The target is a heme-binding protein from Alphaproteobacteria.

Its sequence: MWTKLVLTTQDARHIMNAARVEATRRRLEVSIAVVDDAGILILLERLEGARLHTPDAATLKARTAAIARTTTATLQGQVSTNPALLSFPGRMPLSGGVPLVFQEHIVGGVGSSGAQPDEDEAVCQAALVALRELPING

Our starting minibinder: SGETFREALEKLAERVAEGLAEKGFEELIEWLKENKGSKDSYDDLEVLVYLHQLPSPEAIVDFVKRYK

Structure prediction before any mutation:
Amino acid sequence: MWTKLVLTTQDARHIMNAARVEATRRRLEVSIAVVDDAGILILLERLEGARLHTPDAATLKARTAAIARTTTATLQGQVSTNPALLSFPGRMPLSGGVPLVFQEHIVGGVGSSGAQPDEDEAVCQAALVALRELPING
Amino acid sequence: SGETFREALEKLAERVAEGLAEKGFEELIEWLKENKGSKDSYDDLEVLVYLHQLPSPEAIVDFVKRYK
């Protein structure tokens, strides 16, 4: 058996804070979600002005990235050749979901909904940068 | 010009209430194709994908009522 790196709630708060700072800097009205590596929600933040569907959309994007182990932007590029991806239950293969990678291990996912595709992805990338800078806690 | 996304969603809700969900989604997909490239078109596509995830006709109707 192997040991497994687990994203703590404190780690999730840290990377959520980085995503929120980036979204605020860009003046975006988004929801941001952080999930564990099984795609289960840890934190959700709906920023002021974020539209009604965005909390659930952000969560689905985060889950999709964590489970598929790739960005949802990559999956969106595959939709034209595999439209069944749009109908897959519990998935949202649309840009704005990024796997959370720490020391080459996927520990979860982050998602953003409510902005343009590149803006949602940039919010997620800020979270990933903050994750990479975390120390390993014993 | 024409019909807004919210108006297209209201038509979907009517179809769903009539037991014609498949037709309603086909019509919404056609609306999205005809209105591609708007400022909100990506967000509207997310709403379409989200609506397919909802567990019941009632959930779809309730979402549309709240979507302003």
């Amino acid at each position: 058996m192997w040991t497994k790196l687990v994203l703590t709630t404190q780690d999730a708060r840290h990377i959520m804070n980085a995503a929120r700072v980036e979204a605020t800097r860009r003046r975006l009205e988004v929801s941001i979600a952080v999930v564990d590596d099984a795609g289960i929600l840890i934190l959700l933040e709906r920023l002021e002005g974020a539209r009604l569907h965005t909390p659930d959309a952000a969560t689905l994007k985060a889950r999709t990235a964590a489970i598929a182990r790739t960005t949802t932007a990559t999956l969106q590029g595959q939709v034209s050749t595999n439209p069944a991806l749009l109908s897959f239950p519990g998935r949202m293969p649309l840009s704005g979901g990024v796997p959370l990678v720490f020391q080459e291990h996927i520990v979860g996912g982050v998602g953003s909904s409510g902005a343009q595709p590149d803006e949602d992805e940039a919010v997620c990338q800020a979270a990933l940068v903050a994750l990479r800078e975390l120390p390993i806690n014993g | 010009s024409g019909e807004t996304f919210r108006e297209a969603l209201e038509k979907l809700a009517e179809r769903v209430a009539e037991g014609l969900a498949e037709k309603g989604f086909e019509e919404l997909i056609e609306w999205l194709k005809e209105n591609k490239g708007s400022k909100d078109s990506y967000d509207d596509l997310e709403v379409l994908v989200y609506l397919h995830q909802l567990p019941s006709p009632e959930a779809i109707v309730d979402f549309v009522k709240r979507y302003k």

Every structure and effect here is computed rather than measured, and comes from comparing predicted interfaces.

We begin with Y42H/V49S/P57N. On the binder's third helix, Y42 hydrogen-bonds to target Q76 and the S95 backbone and rests against P117, while V49 lies against target M92 and L94. Binder P57 has no lasting contact. The variant is predicted to associate more readily than the starting design, so it becomes the parent sequence, the one we build on. H42 keeps the bond to target Q76, and S49 gains one to the backbone of target L86. That hydroxyl may suit an exposed stretch of backbone, but we cannot divide the credit among the mutations.

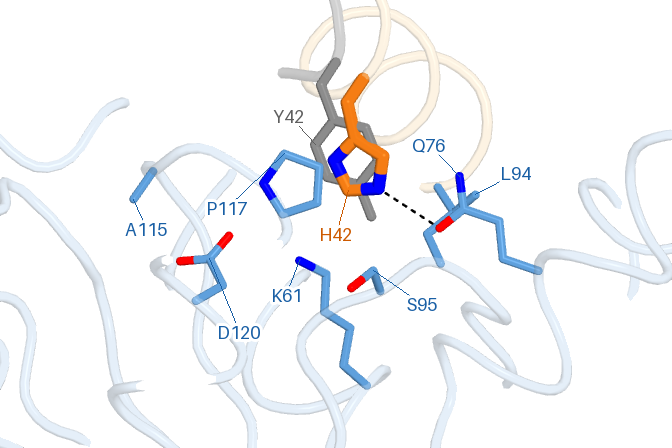
Y42H beside target Q76, S95 and P117, with the old side chain gray, the new one orange and target residues blue. Throughout, dashed lines are the polar contacts of just the one model drawn; only those that persist from model to model count as bonds in the text.

Round two is E46W/F63Y/Y67F. Binder E46 forms a salt bridge with target K61 and a hydrogen bond with S113. Binder F63 covers target L52 and H53, and Y67 bonds to target R51. The model suggests that these mutations leave affinity far lower. It finds no reliable placement for the binder, so we can only suspect that tryptophan is too bulky for the glutamate's polar site.

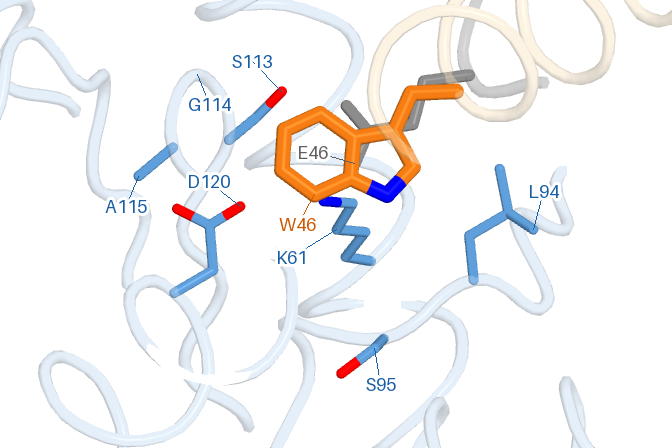
E46W with target K61, L94 and S113.

Round three makes one mutation, Q53L. The binder's glutamine touches target L60 and hydrogen-bonds to the backbone of G90 and R91. With leucine, the binder is expected to end up binding worse. L53 meets target D56 and L60, but its side chain cannot hydrogen-bond, and binder S49 loses its bond too. This target loop seems to need a polar partner.

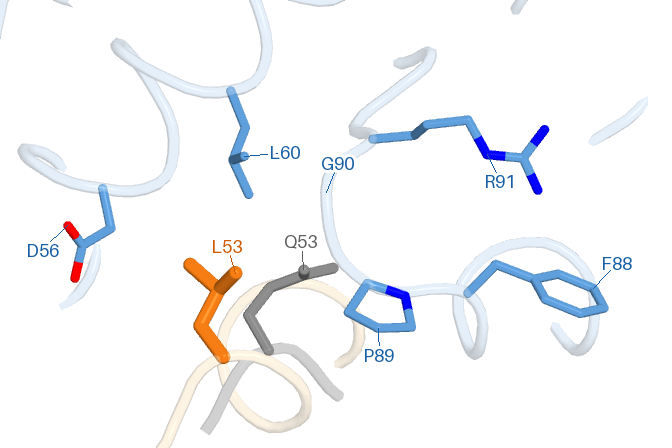
Q53L near target D56, L60, G90 and R91.

Next comes E3M, in a binder loop with no regular contact with the target. The variant is predicted to associate about as readily as the parent sequence, which we keep. Methionine makes no contact either, probably why little changes.

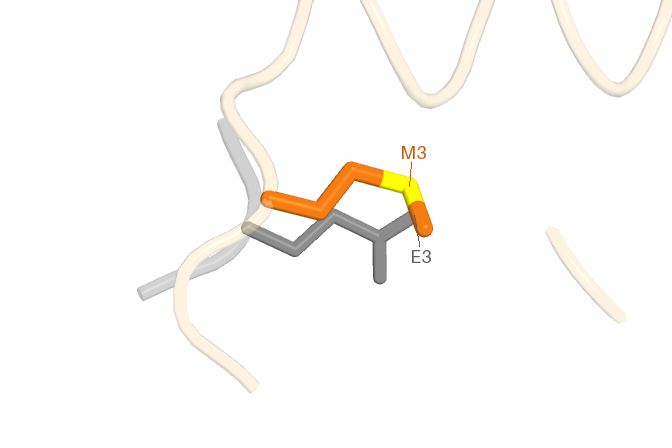
E3M, with no target residue close enough to draw.

Round five tries K39N/D43M/E46Q. Binder K39 grazes target Q116, D43 pairs with target R51 and bonds to H53, and E46 pairs with target K61. The model puts affinity far below where it was. N39 now leans on target Q116, and M43 trades its polar contacts for target G114. Q46 still hydrogen-bonds to target K61 and S113, but without a charge. Losing that salt bridge, the bond to target H53, or both could explain the drop.

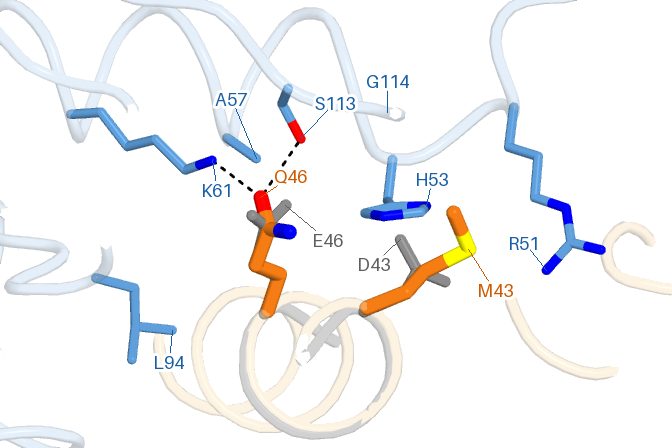
E46Q and D43M among target R51, H53, K61 and S113.

In round six we have V47N/S49Q/Q53N. Binder V47 sits against target H53, while S49 and Q53 bond to the target backbone at L86, G90 and R91. As for this set, predicted binding ends up worse. N47 and Q49 find hydrogen bonds to target H53 and the R91 backbone, respectively, but N53 merely touches target P89. Asparagine may be too short to reach the glutamine's partners.

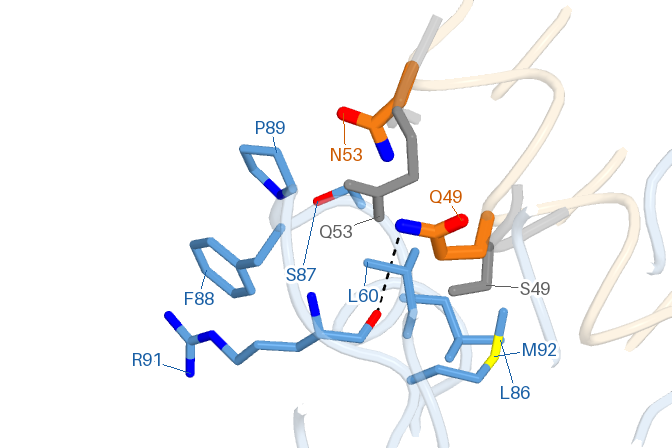
S49Q and Q53N beside target L86, P89, R91 and M92.

Round seven is L45Q/S49Q/F63I. Binder L45 lies against target L94, S49 bonds to target L86, and F63 covers target L52 and H53. This variant is predicted to associate far less readily. Q49 bonds to the backbone of target F88 and R91, but Q45 sets a polar group against target L94, and I63 only brushes target L52. The new bonds probably cannot repay the loss of hydrophobic packing.

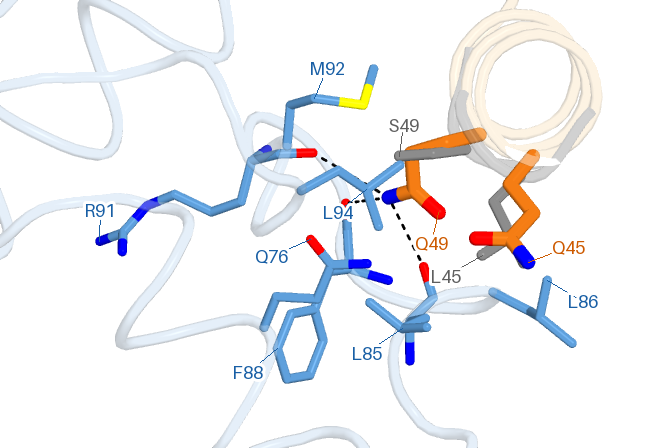
S49Q and L45Q with target F88, R91, M92 and L94.

Now take E26D/S49A/Q53M. Binder E26 has no stable target contact, whereas S49 and Q53 both hydrogen-bond to the target backbone. The model suggests that affinity falls. A49 nestles against target L86 and M92, and M53 against target D56 and L60. As with leucine at position 53, nonpolar contact appears a poor substitute for those bonds.

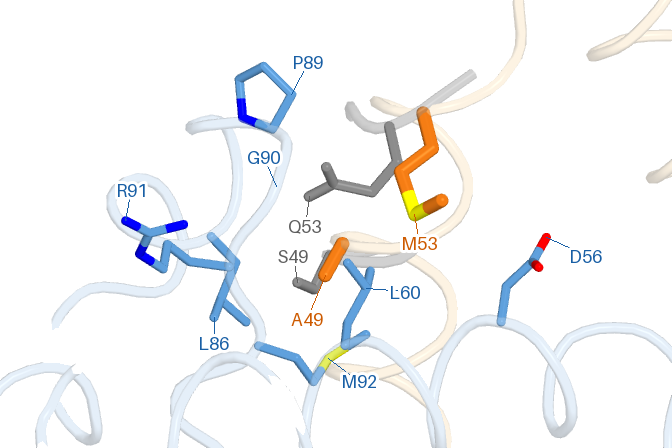
Q53M and S49A near target D56, L60, L86 and M92.

Round nine brings H42L/H52Y/Q53S. Binder H42 bonds to target Q76, binder H52 touches target S87, and Q53 holds the target loop at G90 and R91. Here the binder is expected to bind worse. L42 meets target L94 and P117, and Y52 meets target L86 and S87, but S53 reaches nothing consistently. Binder S49 also loses its bond, so missing polar contacts are a likely cause.

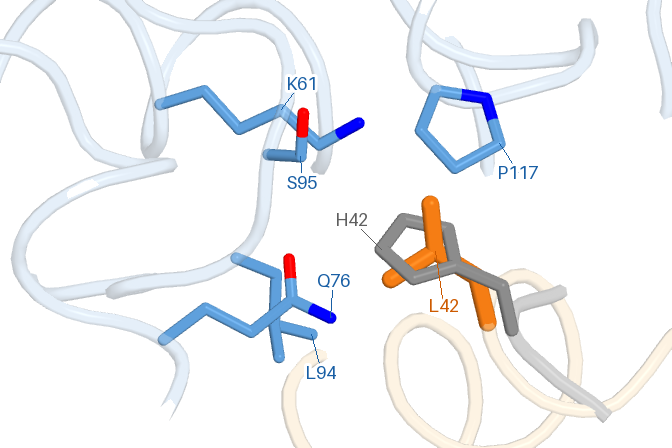
H42L beside target Q76, L94 and P117.

Round ten is Y50F/Q53D/R66W. Binder Y50 rests on target H53 and D56, Q53 bonds to the target loop, and R66 lies against target L52. The variant is predicted to associate much less readily than the parent sequence. No dependable arrangement emerges, so contacts cannot tell us why, though an aspartate near target D56 might be repelled.

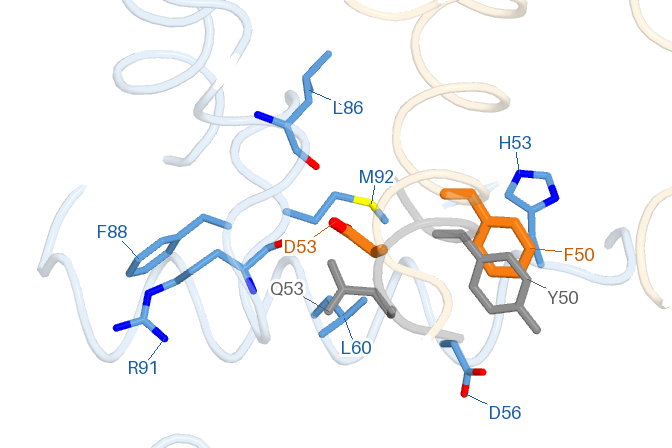
Y50F and Q53D, laid onto the earlier design's pose, with target H53, D56, L60 and R91.

We move to E46L/Q53H/Y67R. The original side chains all make polar contacts: E46 with target K61 and S113, Q53 with target G90 and R91, and Y67 with target R51. The model suggests a steep fall in affinity. It cannot place the binder with confidence, but leucine could supply neither the glutamate's salt bridge nor its hydrogen bond, which may contribute.

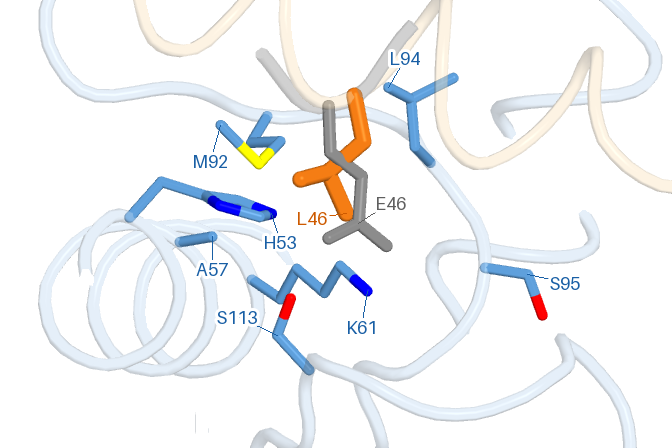
E46L with target K61, M92, L94 and S113.

Round twelve tries H42N/S49D/R66A. Binder H42 bonds to target Q76, S49 bonds to target L86, and R66 touches target L52. As for these mutations, modelled binding ends up worse. N42 preserves its bond, but D49 contacts target L86 and M92 without one, and A66 hardly reaches target L52. A charge beside nonpolar side chains could be costly, as could the lost packing.

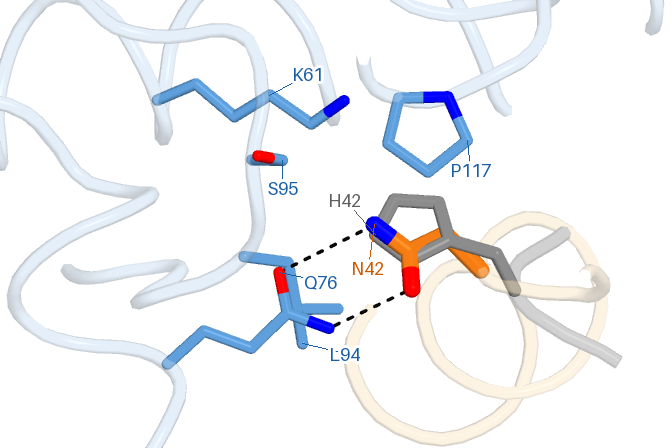
H42N near target Q76, S95 and P117.

Round thirteen is L45S/E46Y/S49Y. Between them, these binder residues cover target M92 and L94, and E46 also pairs with target K61. The variant is predicted to associate far less readily. Its position is too uncertain to give us contacts, though two tyrosines might crowd this face of the helix.

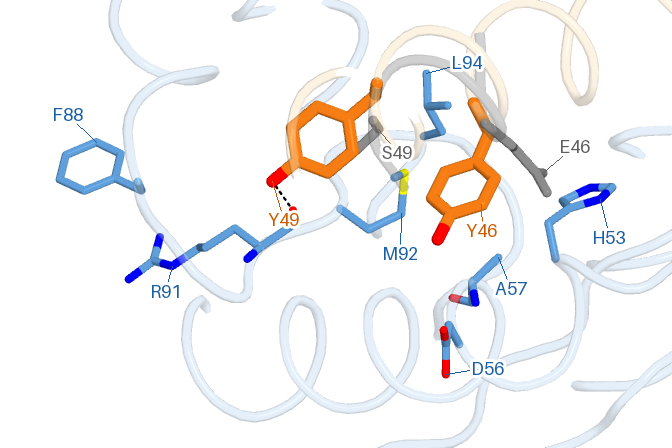
E46Y and S49Y with target H53, F88, M92 and L94.

Round fourteen changes a single residue, D43N. The binder's aspartate has a salt bridge to target R51 and a hydrogen bond to H53. The model suggests that D43N leaves affinity higher, and it joins the parent sequence. N43 gives up the salt bridge but keeps the bond to target H53, which methionine lost. Elsewhere, binder Q53 adds a bond to the target F88 backbone, and H42 exchanges its bond to target Q76 for contact with L94. Hydrogen bonding apparently matters more than charge at position 43.

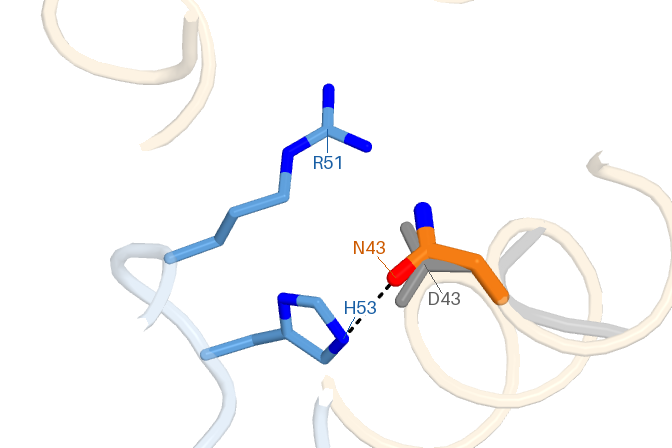
D43N beside target R51 and H53.

Next is L12F, in the binder's first helix, where leucine has no persistent target contact. The binder is expected to bind about as well as before, so L12 stays. Phenylalanine also remains off the interface, which would account for that.

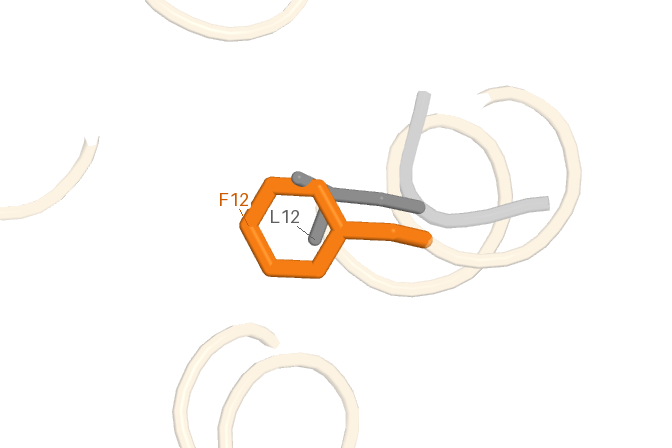
L12F, with no target residue within drawing range.

Round sixteen is H42F/L45F/E46K. Binder H42 touches target L94, S95 and P117, L45 lies against target L86 and L94, and E46 pairs with target K61. This variant is predicted to associate much less readily. We get no trustworthy complex, but a lysine facing target K61 would plausibly turn attraction into repulsion, and the larger side chains may add crowding.

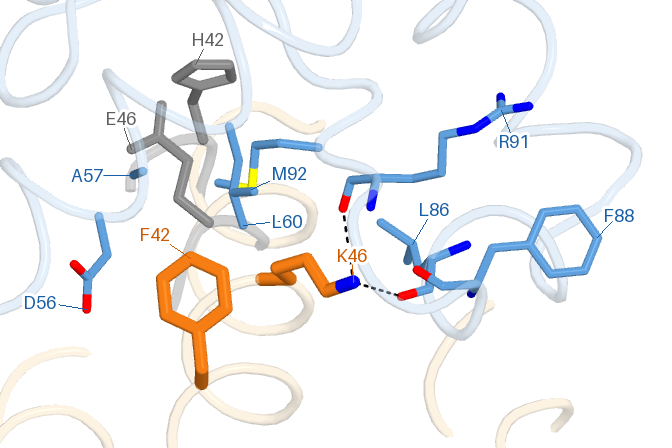
E46K and H42F with target D56, L60, F88 and M92.

Round seventeen tries A21I, on the binder's second helix, where alanine makes no regular target contact. The model leaves affinity about where it was, and the parent sequence stands. Isoleucine likewise finds no partner on the target, so its bulk presumably adds little.

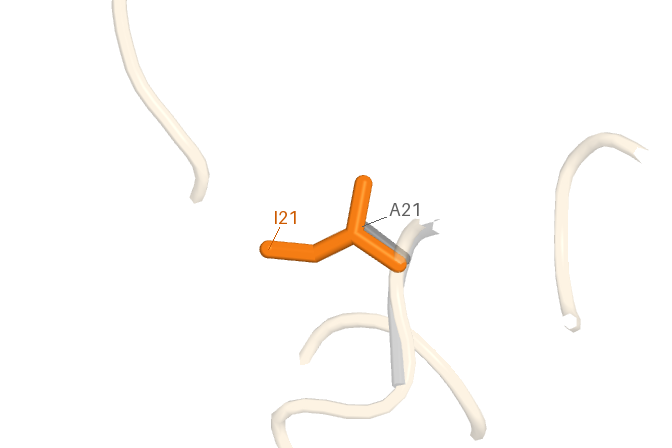
A21I, with no target residue near enough to show.

Round eighteen is I29A/K33E/D44N, on the binder's second and third helices. None of these residues touches the target consistently. As for this trio, the binder is predicted to end up binding better, and we keep all three. The replacements make no lasting contacts either, and binder H42 loses its contact with target L94, so the contacts do not explain the gain.

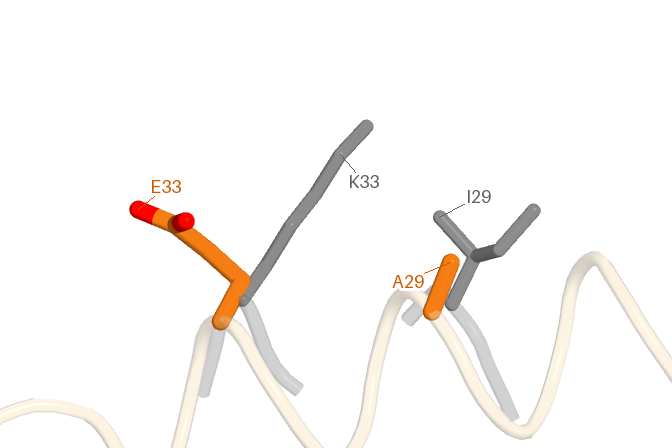
I29A and K33E, with no target residue close enough to appear.

That gives us the best design overall, I29A/K33E/Y42H/D43N/D44N/V49S/P57N. Its interface is modelled with confidence, and it is predicted to bind far better than the starting design.

Its sequence: SGETFREALEKLAERVAEGLAEKGFEELAEWLEENKGSKDSHNNLEVLSYLHQLPSNEAIVDFVKRYK

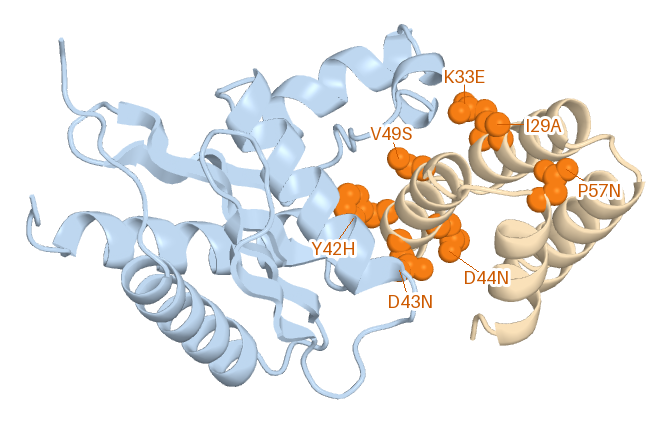
The whole final complex, with the target pale blue, the binder pale orange and the side chains that differ from the start as orange spheres.

So what does this target want? The predictions favor a third helix that combines well-placed polar groups with hydrophobic packing. At binder position 46 they favor glutamate, reaching target K61 and S113. Every variant that replaces it fares far worse, although each carries other mutations too. At position 53 they favor glutamine, long and polar enough to bond to the target backbone at F88, G90 and R91. At 43, asparagine facing target H53 is preferred to aspartate. Serine at 49, bonding to target L86, and histidine at 42, against target S95 and P117, belong to a favored combination, though neither is tested alone.

Around these, the predictions favor keeping nonpolar and aromatic cover: binder L45 on target L86 and L94, V47 and Y50 on target H53, F63 on target L52 and H53, and Y67 on target R51, where it also hydrogen-bonds. They argue against removing or reversing the charge at 46, shortening 53 or making it nonpolar, and combinations that put bulk or charge at 49 or thin out the surrounding packing.